# Mutational analysis of a minibinder modelled against the methyltransferase RsmD

The target is RsmD from Verrucomicrobiota, the enzyme that methylates guanine 966 of 16S ribosomal RNA. The site considered here is formed by its N-terminal loop, nearby helices and a stretch of strand toward the C-terminus. The binder is a helical miniprotein of 94 residues.

Target sequence: MRIISGTAGGLSLEVPKTVTRPTQDRVRQAVFSMLGELVPGTHVLDLFAGTGAFGLECLSRGAASAMMVDENKGACDVIRRNLAKTRLTGGIVRHSDVFRLLPLLHRDGKQFDIIFADPPYTHCDADTDFVAKLLTEEPLPALLHAESHLLVESHHFNRETKSWPGWEVLTDRNYGSTRIVWLRKLPHGIESS

Starting binder sequence: QESPRERLRRLLERFRRLLESGATVKEFAEAYDEFNDITDDFDDEAYKKLFGGDNRKRIEKFAAVMLDEDDDENIEEQRKAVRLLIKILEEFLQ

Backbone model:
């Protein structure tokens, strides 16, 4: 796995031993093709960061900061080593449960220009829809400016949900078993159908 | 052991054959995944040479059209992207 572009472009990243199927390079390349020139100077939140590849790529492309959150301590240690190897600045590693962290970020008045979310899947995920929870039950809209971007990665075959209240879907595409949904929050008082 | 550059030459021929056949959207996406596997084995300088300059944006645009779910318009964009990637690889492998 590598950083694709920017100041650390071409550098290899360590992958945590707990990650057996890292996000394909094609998926990251597609995400950054969609973002284009939006990354420089931004404040980024990478939820469920895993390897930190999305947050690290943003920093390499000139993001002002990237907060990379994972509940797994080993993953956080890998992200810290990758920050050290790449010499990237502006990286913040948070060892935390995302759903515990989001309310705290809201209380602290934190806002971000770009949020990535790659929530974990389970073999029995019929009991938990982390994407729906993240988008409709959490204070995520309060962490975004009006012009901010949210990208959600899903690894499930289930694509029944096509819209979420309060969100505009800009793109919704599949790259194999990986779904990428690009969202922007709707202007005040407008609901998606 | 075959070098990453020798693997890339063989992949270049695979792309040429896919263009000459009735290749599916999935077959192009799988060949592109092999491209990324090969380039991940490059040293950092070779990687920067291939992904430097305008090639980065072109390669990222290729990834954006390597969708696995079929769309009639997508197959033609994939074919255009593969032709451009072939040109990039030909230049790199000189």
């Amino acid at each position: 796995m590598r950083i694709i572009s920017g100041t650390a472009g071409g550098l290899s990243l360590e992958v945590p031993k707990t990650v057996t199927r890292p996000t394909q390079d094609r998926v990251r390349q597609a995400v950054f093709s969609m973002l284009g020139e939006l990354v420089p100077g931004t404040h980024v939140l990478d939820l469920f960061a895993g390897t930190g590849a999305f947050g690290l790529e943003c920093l390499s492309r000139g993001a002002a900061s990237a907060m990379m959150v994972d509940e797994n301590k080993g993953a956080c240690d890998v992200i810290r080593r990758n920050l050290a190897k790449t010499r990237l600045t502006g990286g913040i590693v948070r060892h935390s449960d995302v759903f515990r962290l989001l309310p705290l970020l809201h209380r602290d008045g934190k806002q971000f220009d770009i949020i990535f979310a790659d929530p974990p899947y389970t073999h029995c995920d019929a009991d938990t829809d982390f994407v729906a929870k993240l988008l409709t039950e959490e204070p995520l809209p309060a962490l975004l400016h009006a012009e901010s971007h949210l990208l959600v990665e899903s690894h499930h075959f289930n694509r029944e949900t096509k819209s979420w209240p309060g969100w505009e879907v800009l793109t919704d595409r599949n790259y194999g078993s990986t779904r990428i949904v690009w969202l922007r929050k709707l202007p005040h008082g407008i609901e998606s159908s | 052991q075959e070098s990453p550059r020798e693997r890339l030459r063989r992949l270049l021929e695979r792309f040429r054959r896919l263009l000459e056949s009735g290749a599916t959207v999935k077959e192009f996406a799988e060949a592109y995944d092999e491209f990324n596997d090969i380039t991940d084995d490059f040293d950092d300088e070779a990687y920067k040479k291939l992904f430097g300059g305008d090639n980065r944006k072109r390669i990222e645009k290729f990834a954006a059209v390597m969708l696995d779910e079929d769309d009639d318009e997508n197959i033609e964009e994939q074919r255009k992207a593969v032709r451009l990637l072939i040109k990039i690889l030909e230049e790199f492998l000189q």

In the starting model, the binder's second and fourth helices lie against the target helix bearing Asp25, Arg26, Gln29 and Ala30. Its third helix meets the target's N-terminal loop around Arg2, Gly10 and Leu11, while the end of its fourth helix reaches target Arg173 and Tyr175.

All structures and effects on binding described here come from computation, not from experiment. Each round mutates the current lead, meaning the best design so far, and is judged against it. Mutated positions always belong to the binder.

## Round 1: Thr39→Gln, Tyr47→Glu and Lys61→Ser

With Thr39→Gln, Tyr47→Glu and Lys61→Ser together, predicted binding is weaker. Tyr47, in the third helix, rests against target Arg2 and Gly10, whereas Thr39 and Lys61 only graze target Arg2 and Ser33, respectively. The variant cannot be placed reliably, so its contacts are unknown. Loss of the aromatic ring is a plausible cause, though no mutation is tested alone. The starting design remains the lead.

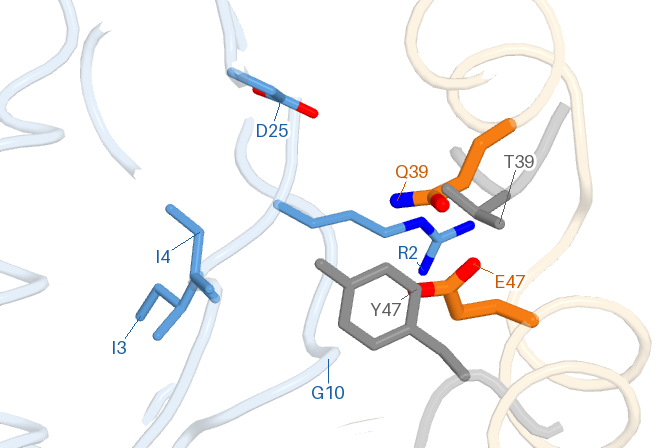
Tyr47→Glu and Thr39→Gln near target Arg2, Ile4, Gly10 and Asp25, with old side chains in gray, new ones in orange and target residues in blue. Throughout, dashed lines are the polar contacts of just the one model drawn; a bond that most other predictions lack is treated as absent in the text.

## Round 2: Asp68→Leu

Asp68→Leu is predicted to be deleterious. In the loop after the fourth helix, Asp68 forms a salt bridge with target Arg26 and lies against target Gly176, hydrogen bonding to its backbone. Leucine can make neither polar interaction, which may explain why the model finds no dependable placement for the variant. Asp68 is retained.

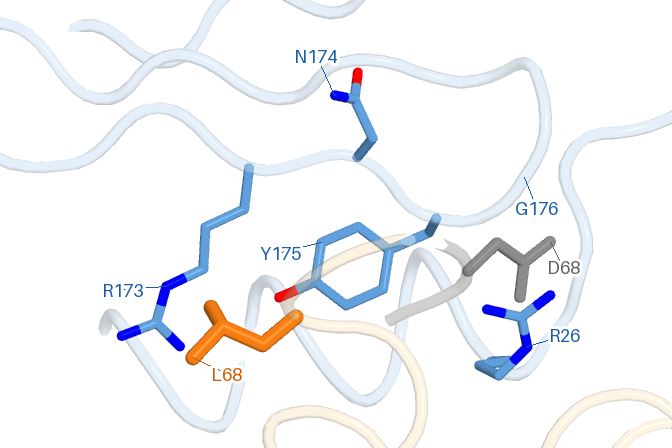
Asp68→Leu, with the variant laid onto the earlier design's pose, near target Arg26, Tyr175 and Gly176.

## Round 3: Gly52→Ser

The modelled interface improves with Gly52→Ser. Neither residue makes a persistent contact with the target from this loop between the third and fourth helices, so the contacts do not explain the gain. Serine may restrict the loop's flexibility, but that is conjecture. The mutation is carried forward.

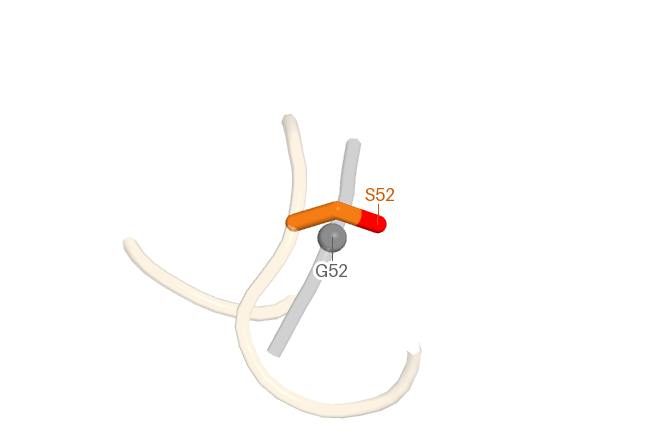
Gly52→Ser, with no target residue close enough to be drawn.

## Round 4: Asp40→Glu

Asp40→Glu makes the modelled interaction stronger. At the end of the second helix, Asp40 hydrogen bonds to the backbone of target Met1 and, through its own backbone, to target Arg2. Glutamate preserves these bonds and also packs against both residues. Its extra methylene probably gives a closer fit to the target's N-terminus, even though the acid remains near the like charge of target Asp25. Glu40 joins the lead.

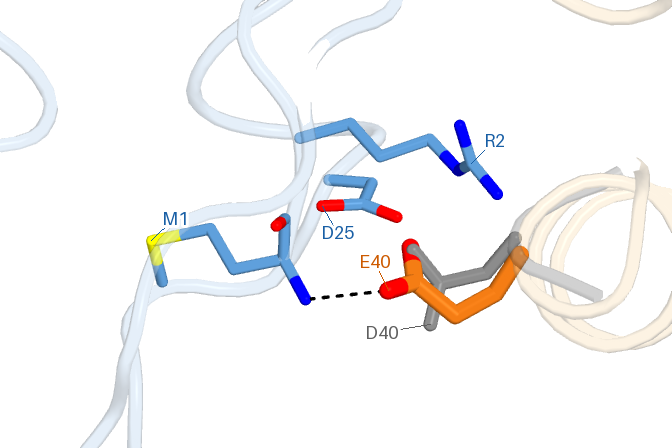
Asp40→Glu beside target Met1, Arg2 and Asp25.

## Round 5: Phe42→Leu, Lys48→Arg and Glu60→Arg

Combining Phe42→Leu, Lys48→Arg and Glu60→Arg gives much weaker predicted binding. In the current lead, the backbone of loop residue Phe42 hydrogen bonds to target Arg2, and Lys48 brushes target Gly9 and Gly10. Glu60, in the fourth helix, packs against target Gln29 and Ser33 and pairs with target Arg61. The variant's position on the target is uncertain. Replacing that salt bridge with neighbouring positive charges is the most obvious liability, although the round does not isolate it. All three mutations are discarded.

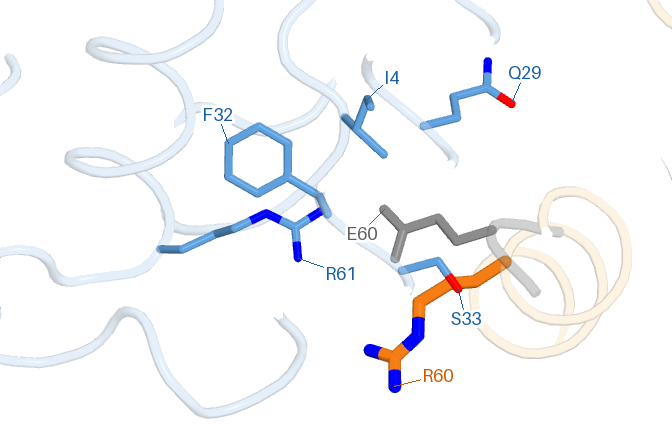
Glu60→Arg near target Gln29, Ser33 and Arg61.

## Round 6: Glu69→His

Under Glu69→His, the modelled interface deteriorates sharply. The local change is small: this loop position trades a glancing contact with target Asn174 for one with target Gly176. Elsewhere, binder Asp44 gains a hydrogen bond to target Ser12, but binder Tyr32, Asn36 and Glu40 lose their packing on target Gln29, Asp25 and Arg2, respectively. Removing an acid near the target's arginines may shift the whole binder, though the local contacts alone do not account for so large an effect. Glu69 stays.

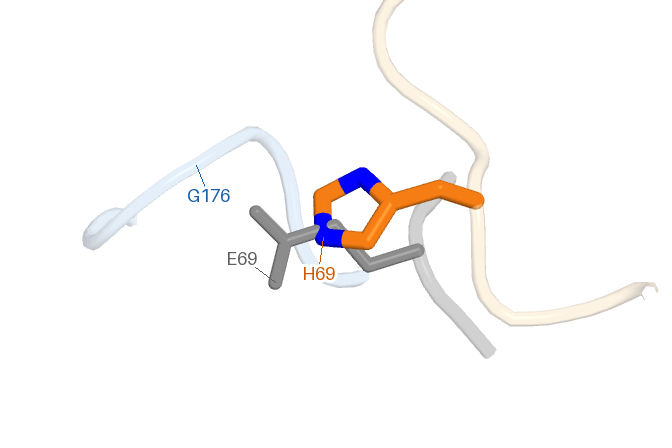
Glu69→His beside target Gly176.

## Round 7: Ala64→Leu

Ala64→Leu is predicted to be beneficial. From the fourth helix, alanine reaches only target Ala30. Leucine extends this packing to target Ser33 and Met34, and its backbone hydrogen bonds to target Arg173. One turn along, binder Leu67 gains packing on target Val27 and Ala30 and a backbone hydrogen bond to target Arg26. The larger side chain appears to fill a partly hydrophobic space and settle the helix against the target. This variant becomes the current lead.

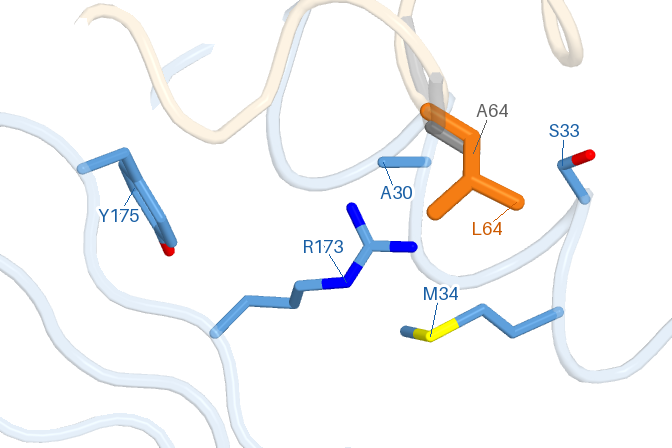
Ala64→Leu among target Ala30, Ser33, Met34 and Arg173.

## Round 8: Asn36→Lys

Predicted binding is far weaker after Asn36→Lys. Asn36, in the second helix, packs against target Asp25 and hydrogen bonds to target Gln29. Lysine could in principle pair with the aspartate, yet the variant yields no trustworthy binding arrangement. A long cationic side chain may fit poorly where a compact amide sits, particularly with target Arg26 nearby. The lead keeps Asn36.

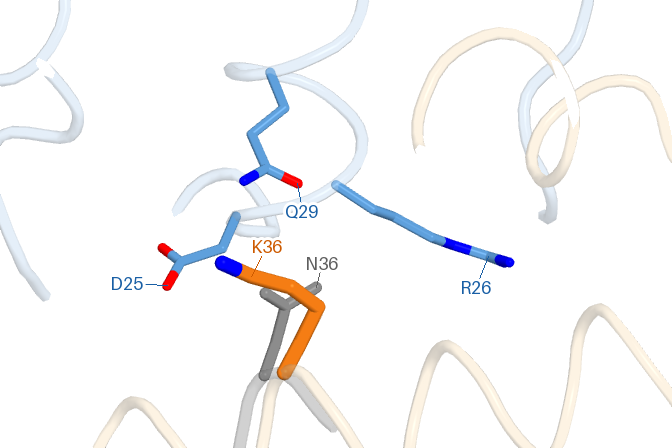
Asn36→Lys near target Asp25, Arg26 and Gln29.

## Round 9: Phe51→Leu, Lys61→Ser and Glu69→Arg

The set Phe51→Leu, Lys61→Ser and Glu69→Arg is predicted to be strongly deleterious. Phe51, in the third helix, lies on target Ile4, and Lys61 just reaches target Ser33. In the current lead, Glu69 forms a salt bridge with target Arg26. The variant is not docked with any certainty. Charge reversal at position 69 is a likely contributor, consistent with the histidine result, but the other mutations may share responsibility. None is kept.

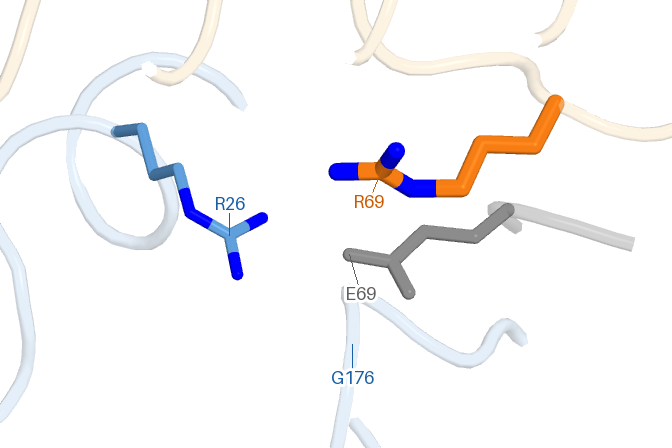
Glu69→Arg near target Arg26 and Gly176.

## Round 10: Asp43→His, Asp44→Val and Asp68→Glu

Together, Asp43→His, Asp44→Val and Asp68→Glu are predicted to be roughly neutral. Position 43 skims target Arg2 with either side chain. At the start of the third helix, Val44 stays against target Gly10 but loses the aspartate's salt bridge with target Arg2 and its packing on target Leu11. Asp68, by now only lightly touching target Asn174, gives way to a glutamate that packs against and pairs with target Arg173. Binder Lys48 gains packing on target Gly9, while Leu67 loses its backbone bond to target Arg26. Gains and losses may cancel, and the lead is unchanged.

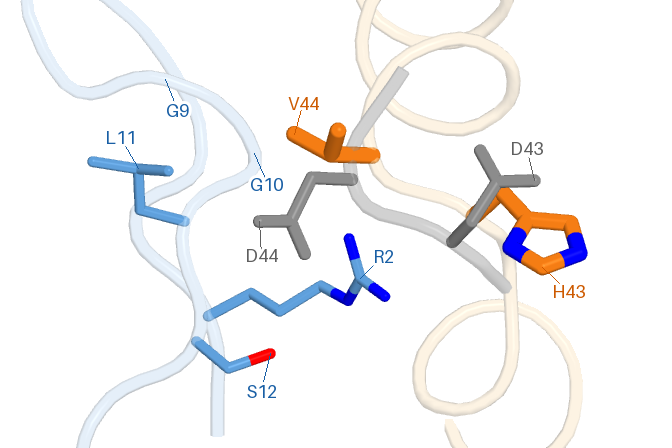
Asp44→Val and Asp43→His near target Arg2, Gly10 and Leu11.

## Round 11: Ala63→Gln

The modelled interaction gets much weaker with Ala63→Gln. The methyl group of Ala63 sits against target Arg26, Gln29 and Ala30, where the fourth helix closely approaches the target. No convincing complex emerges with glutamine, most likely because there is too little room for it. Extra bulk is thus favored in the model at position 64 but, in this form, not at its neighbour. Ala63 is retained.

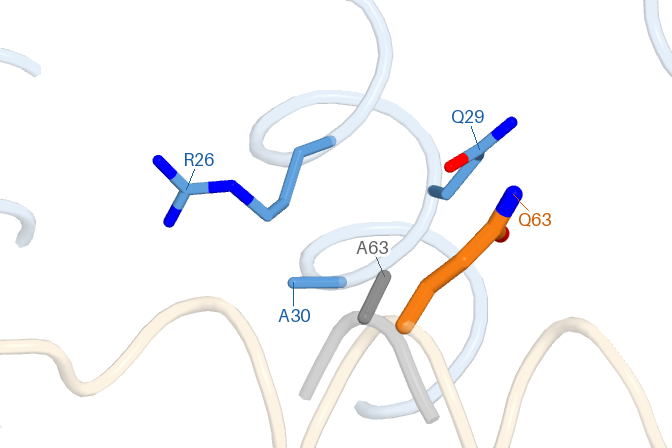
Ala63→Gln, with the variant laid onto the earlier design's pose, against target Arg26, Gln29 and Ala30.

## Round 12: Phe42→Leu, Asp44→Leu and Asp71→Asn

Phe42→Leu, Asp44→Leu and Asp71→Asn jointly give stronger predicted binding. Leu42 preserves the backbone hydrogen bond to target Arg2, and loop position 71 has no lasting target contact before or after. Leu44 gives up the salt bridge with target Arg2 but, unlike valine, maintains packing on both target Gly10 and Leu11. Binder Leu67 again loses its backbone bond to target Arg26. A nonpolar side chain may suit target Leu11 better than an acid does, although no new contact explains the gain and no single mutation can be credited. All three are carried forward.

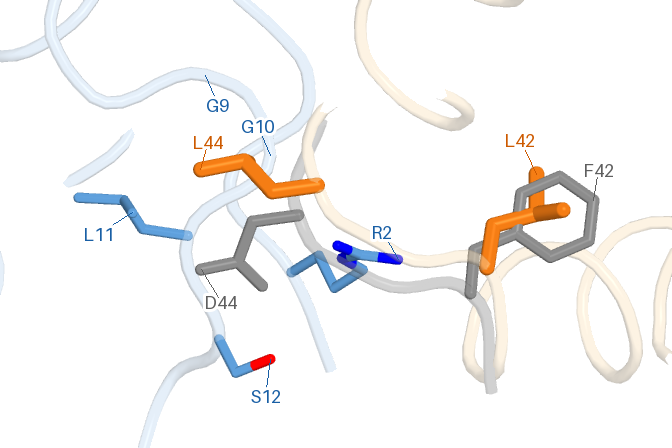
Asp44→Leu and Phe42→Leu near target Arg2, Gly10 and Leu11.

## Round 13: Tyr47→Trp

With Tyr47→Trp, the modelled interface deteriorates. Tryptophan keeps the packing on target Arg2 and Gly10 and adds target Ile4. Binder Glu60 also reaches Ile4, and Leu67 recovers its backbone bond to target Arg26. These added contacts do not explain the loss; the larger ring may fit the loop less comfortably, or the tyrosine hydroxyl may matter. Tyr47 remains.

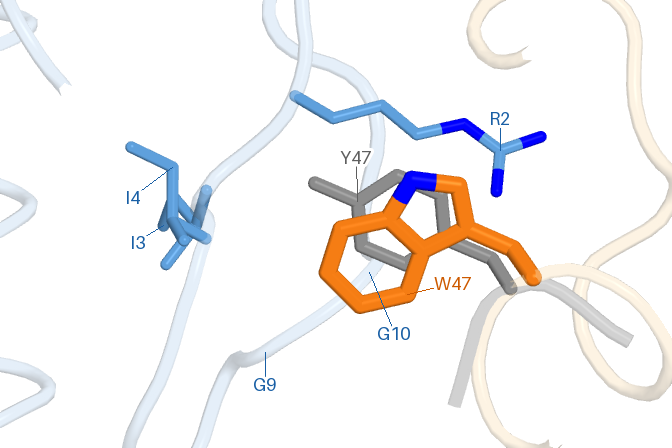
Tyr47→Trp against target Arg2, Ile4 and Gly10.

## Round 14: Tyr32→Phe, Lys48→Arg and Arg56→Asn

The modelled interaction gets stronger with Tyr32→Phe, Lys48→Arg and Arg56→Asn. In the second helix, binder Phe32 still rests on target Arg26 and exchanges a hydrogen bond to target Gln29 for packing. Arg48 hydrogen bonds to the backbone of target Gly9, which lysine only grazed. In the fourth helix, Asn56 gives up packing on target Ile4 and Ser5 but keeps the hydrogen bond to Ser5, and it removes a positive charge from beside target Arg61. Binder Tyr47 also gains a hydrogen bond to the backbone of target Ile4.

Reduced repulsion and better bonding to the loop are both plausible contributions, and the whole set enters the lead. With Leu42 and Arg48 now both accommodated, Glu60→Arg becomes the likelier cause of the loss in round 5.

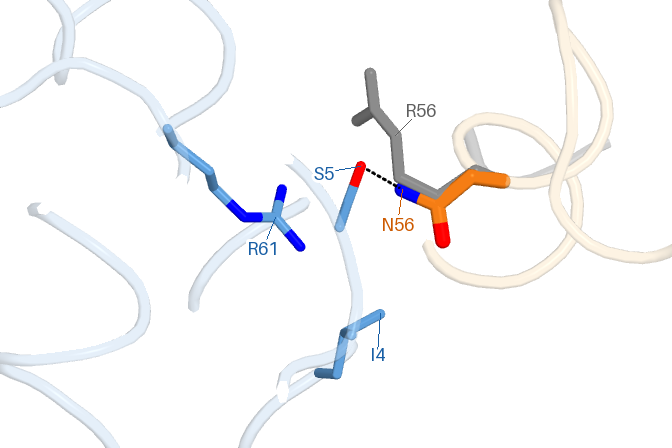
Arg56→Asn near target Ile4, Ser5 and Arg61.

## Round 15: Tyr47→Asn, Arg48→Leu and Glu60→Asp

Predicted binding is weaker when Tyr47→Asn, Arg48→Leu and Glu60→Asp are combined. Asn47 still meets target Gly10 but loses the packing on target Arg2 and the bond to target Ile4. Leu48 cannot hydrogen bond to target Gly9 and only skims it and Gly6. Asp60 reproduces the glutamate's contacts, including the salt bridge with target Arg61. Target Arg2 now bonds to binder Asn36 and Thr39 in place of Leu42. The contacts suggest a loosened hold on the N-terminal loop, and the variant is set aside.

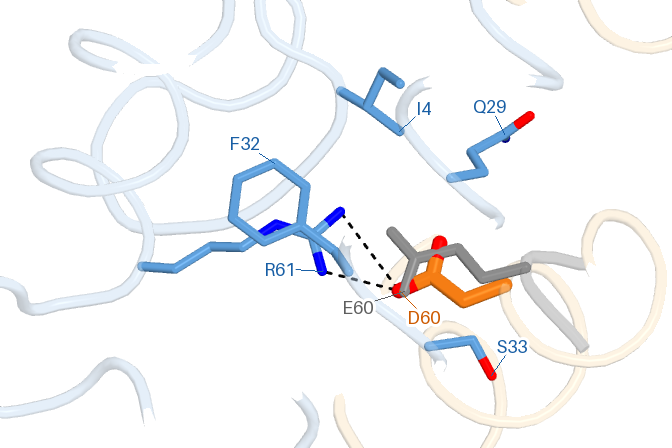
Glu60→Asp near target Gln29, Ser33 and Arg61.

## Round 16: Leu84→Glu

Leu84→Glu leaves predicted binding essentially unchanged. The position lies in the fifth helix, and neither side chain consistently touches the target, which fits the lack of effect. The lead retains leucine.

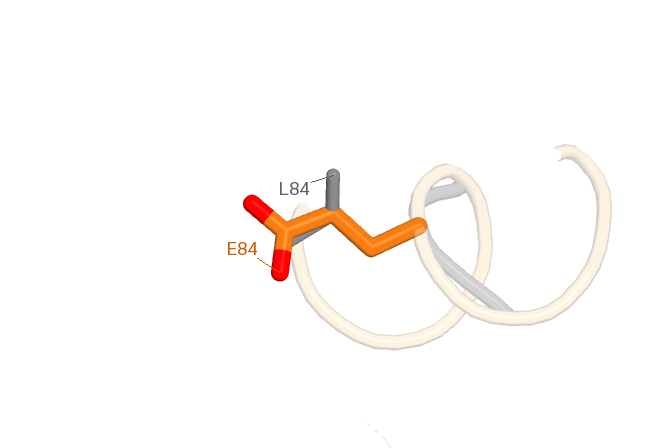
Leu84→Glu, with no target residue near enough to be shown.

## Round 17: Asp33→Val, Glu60→Asp and Met66→Leu

After Asp33→Val, Glu60→Asp and Met66→Leu, the modelled interface deteriorates markedly. In the second helix, Val33 packs on target Arg26 but cannot replace the aspartate's salt bridge. Position 66 loses its slight contact with the same arginine, and binder Phe32 and Ala63 also cease to pack on it. Asp60 keeps the salt bridge with target Arg61 but trades packing on target Gln29 and Ser33 for a backbone bond to Ser33. Binder Asn36 loses its packing on target Asp25, while Glu40 gains a bond to the backbone of target Arg2. Disruption around Arg26 seems the likeliest explanation, though the mutations are not separated. The lead stands.

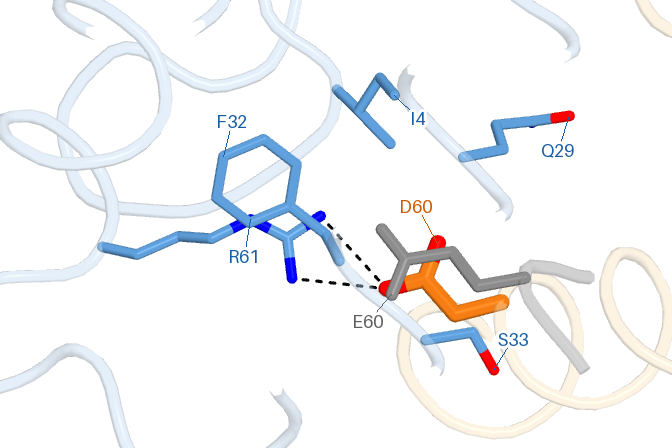
Glu60→Asp with target Gln29, Ser33 and Arg61 nearby.

## The resulting design

The best design is the lead from round 14, which carries Tyr32→Phe, Asp40→Glu, Phe42→Leu, Asp44→Leu, Lys48→Arg, Gly52→Ser, Arg56→Asn, Ala64→Leu and Asp71→Asn. Its interface is modelled with confidence, and its predicted binding is far stronger than that of the starting design.

Final binder sequence: QESPRERLRRLLERFRRLLESGATVKEFAEAFDEFNDITEDLDLEAYRKLFSGDNNKRIEKFALVMLDEDNDENIEEQRKAVRLLIKILEEFLQ

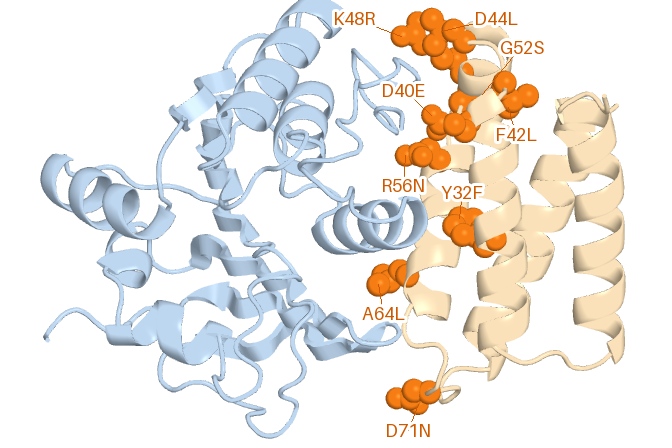
The whole final complex, with the target in pale blue, the binder in pale orange and side chains that differ from the start as orange spheres.

## What the predictions favor at this site

The predictions favor acidic partners for the target's arginines. Binder Asp33 and Glu69 pair with target Arg26, and binder Glu60 with target Arg61. Every variant that removes the charge at one of these positions, or at Asp68, has weaker predicted binding, although only positions 68 and 69 are tested singly. The acid at position 44 appears dispensable. Binder Lys57 adds a salt bridge with target Glu37, but its contribution is untested.

Against the target helix, the models favor a close match of size: a small alanine at binder position 63, leucine at 64 to reach target Met34, and a compact amide at 36 for target Gln29. Binder Phe32 and Leu67 complete this packing, the latter spanning target Val27, Ala30, Arg173 and Tyr175.

At the target's N-terminal loop, the preferred design combines packing with hydrogen bonds, largely to exposed backbone. It uses glutamate at binder position 40 and tyrosine at 47, together with Leu44, Arg48 and Asn56, which are supported only as parts of combinations. The changes to avoid, on these predictions, are positive charge facing target Arg26 or Arg61, a long side chain at binder position 36 or 63, and replacement of Tyr47, even by a larger ring that touches more of the target.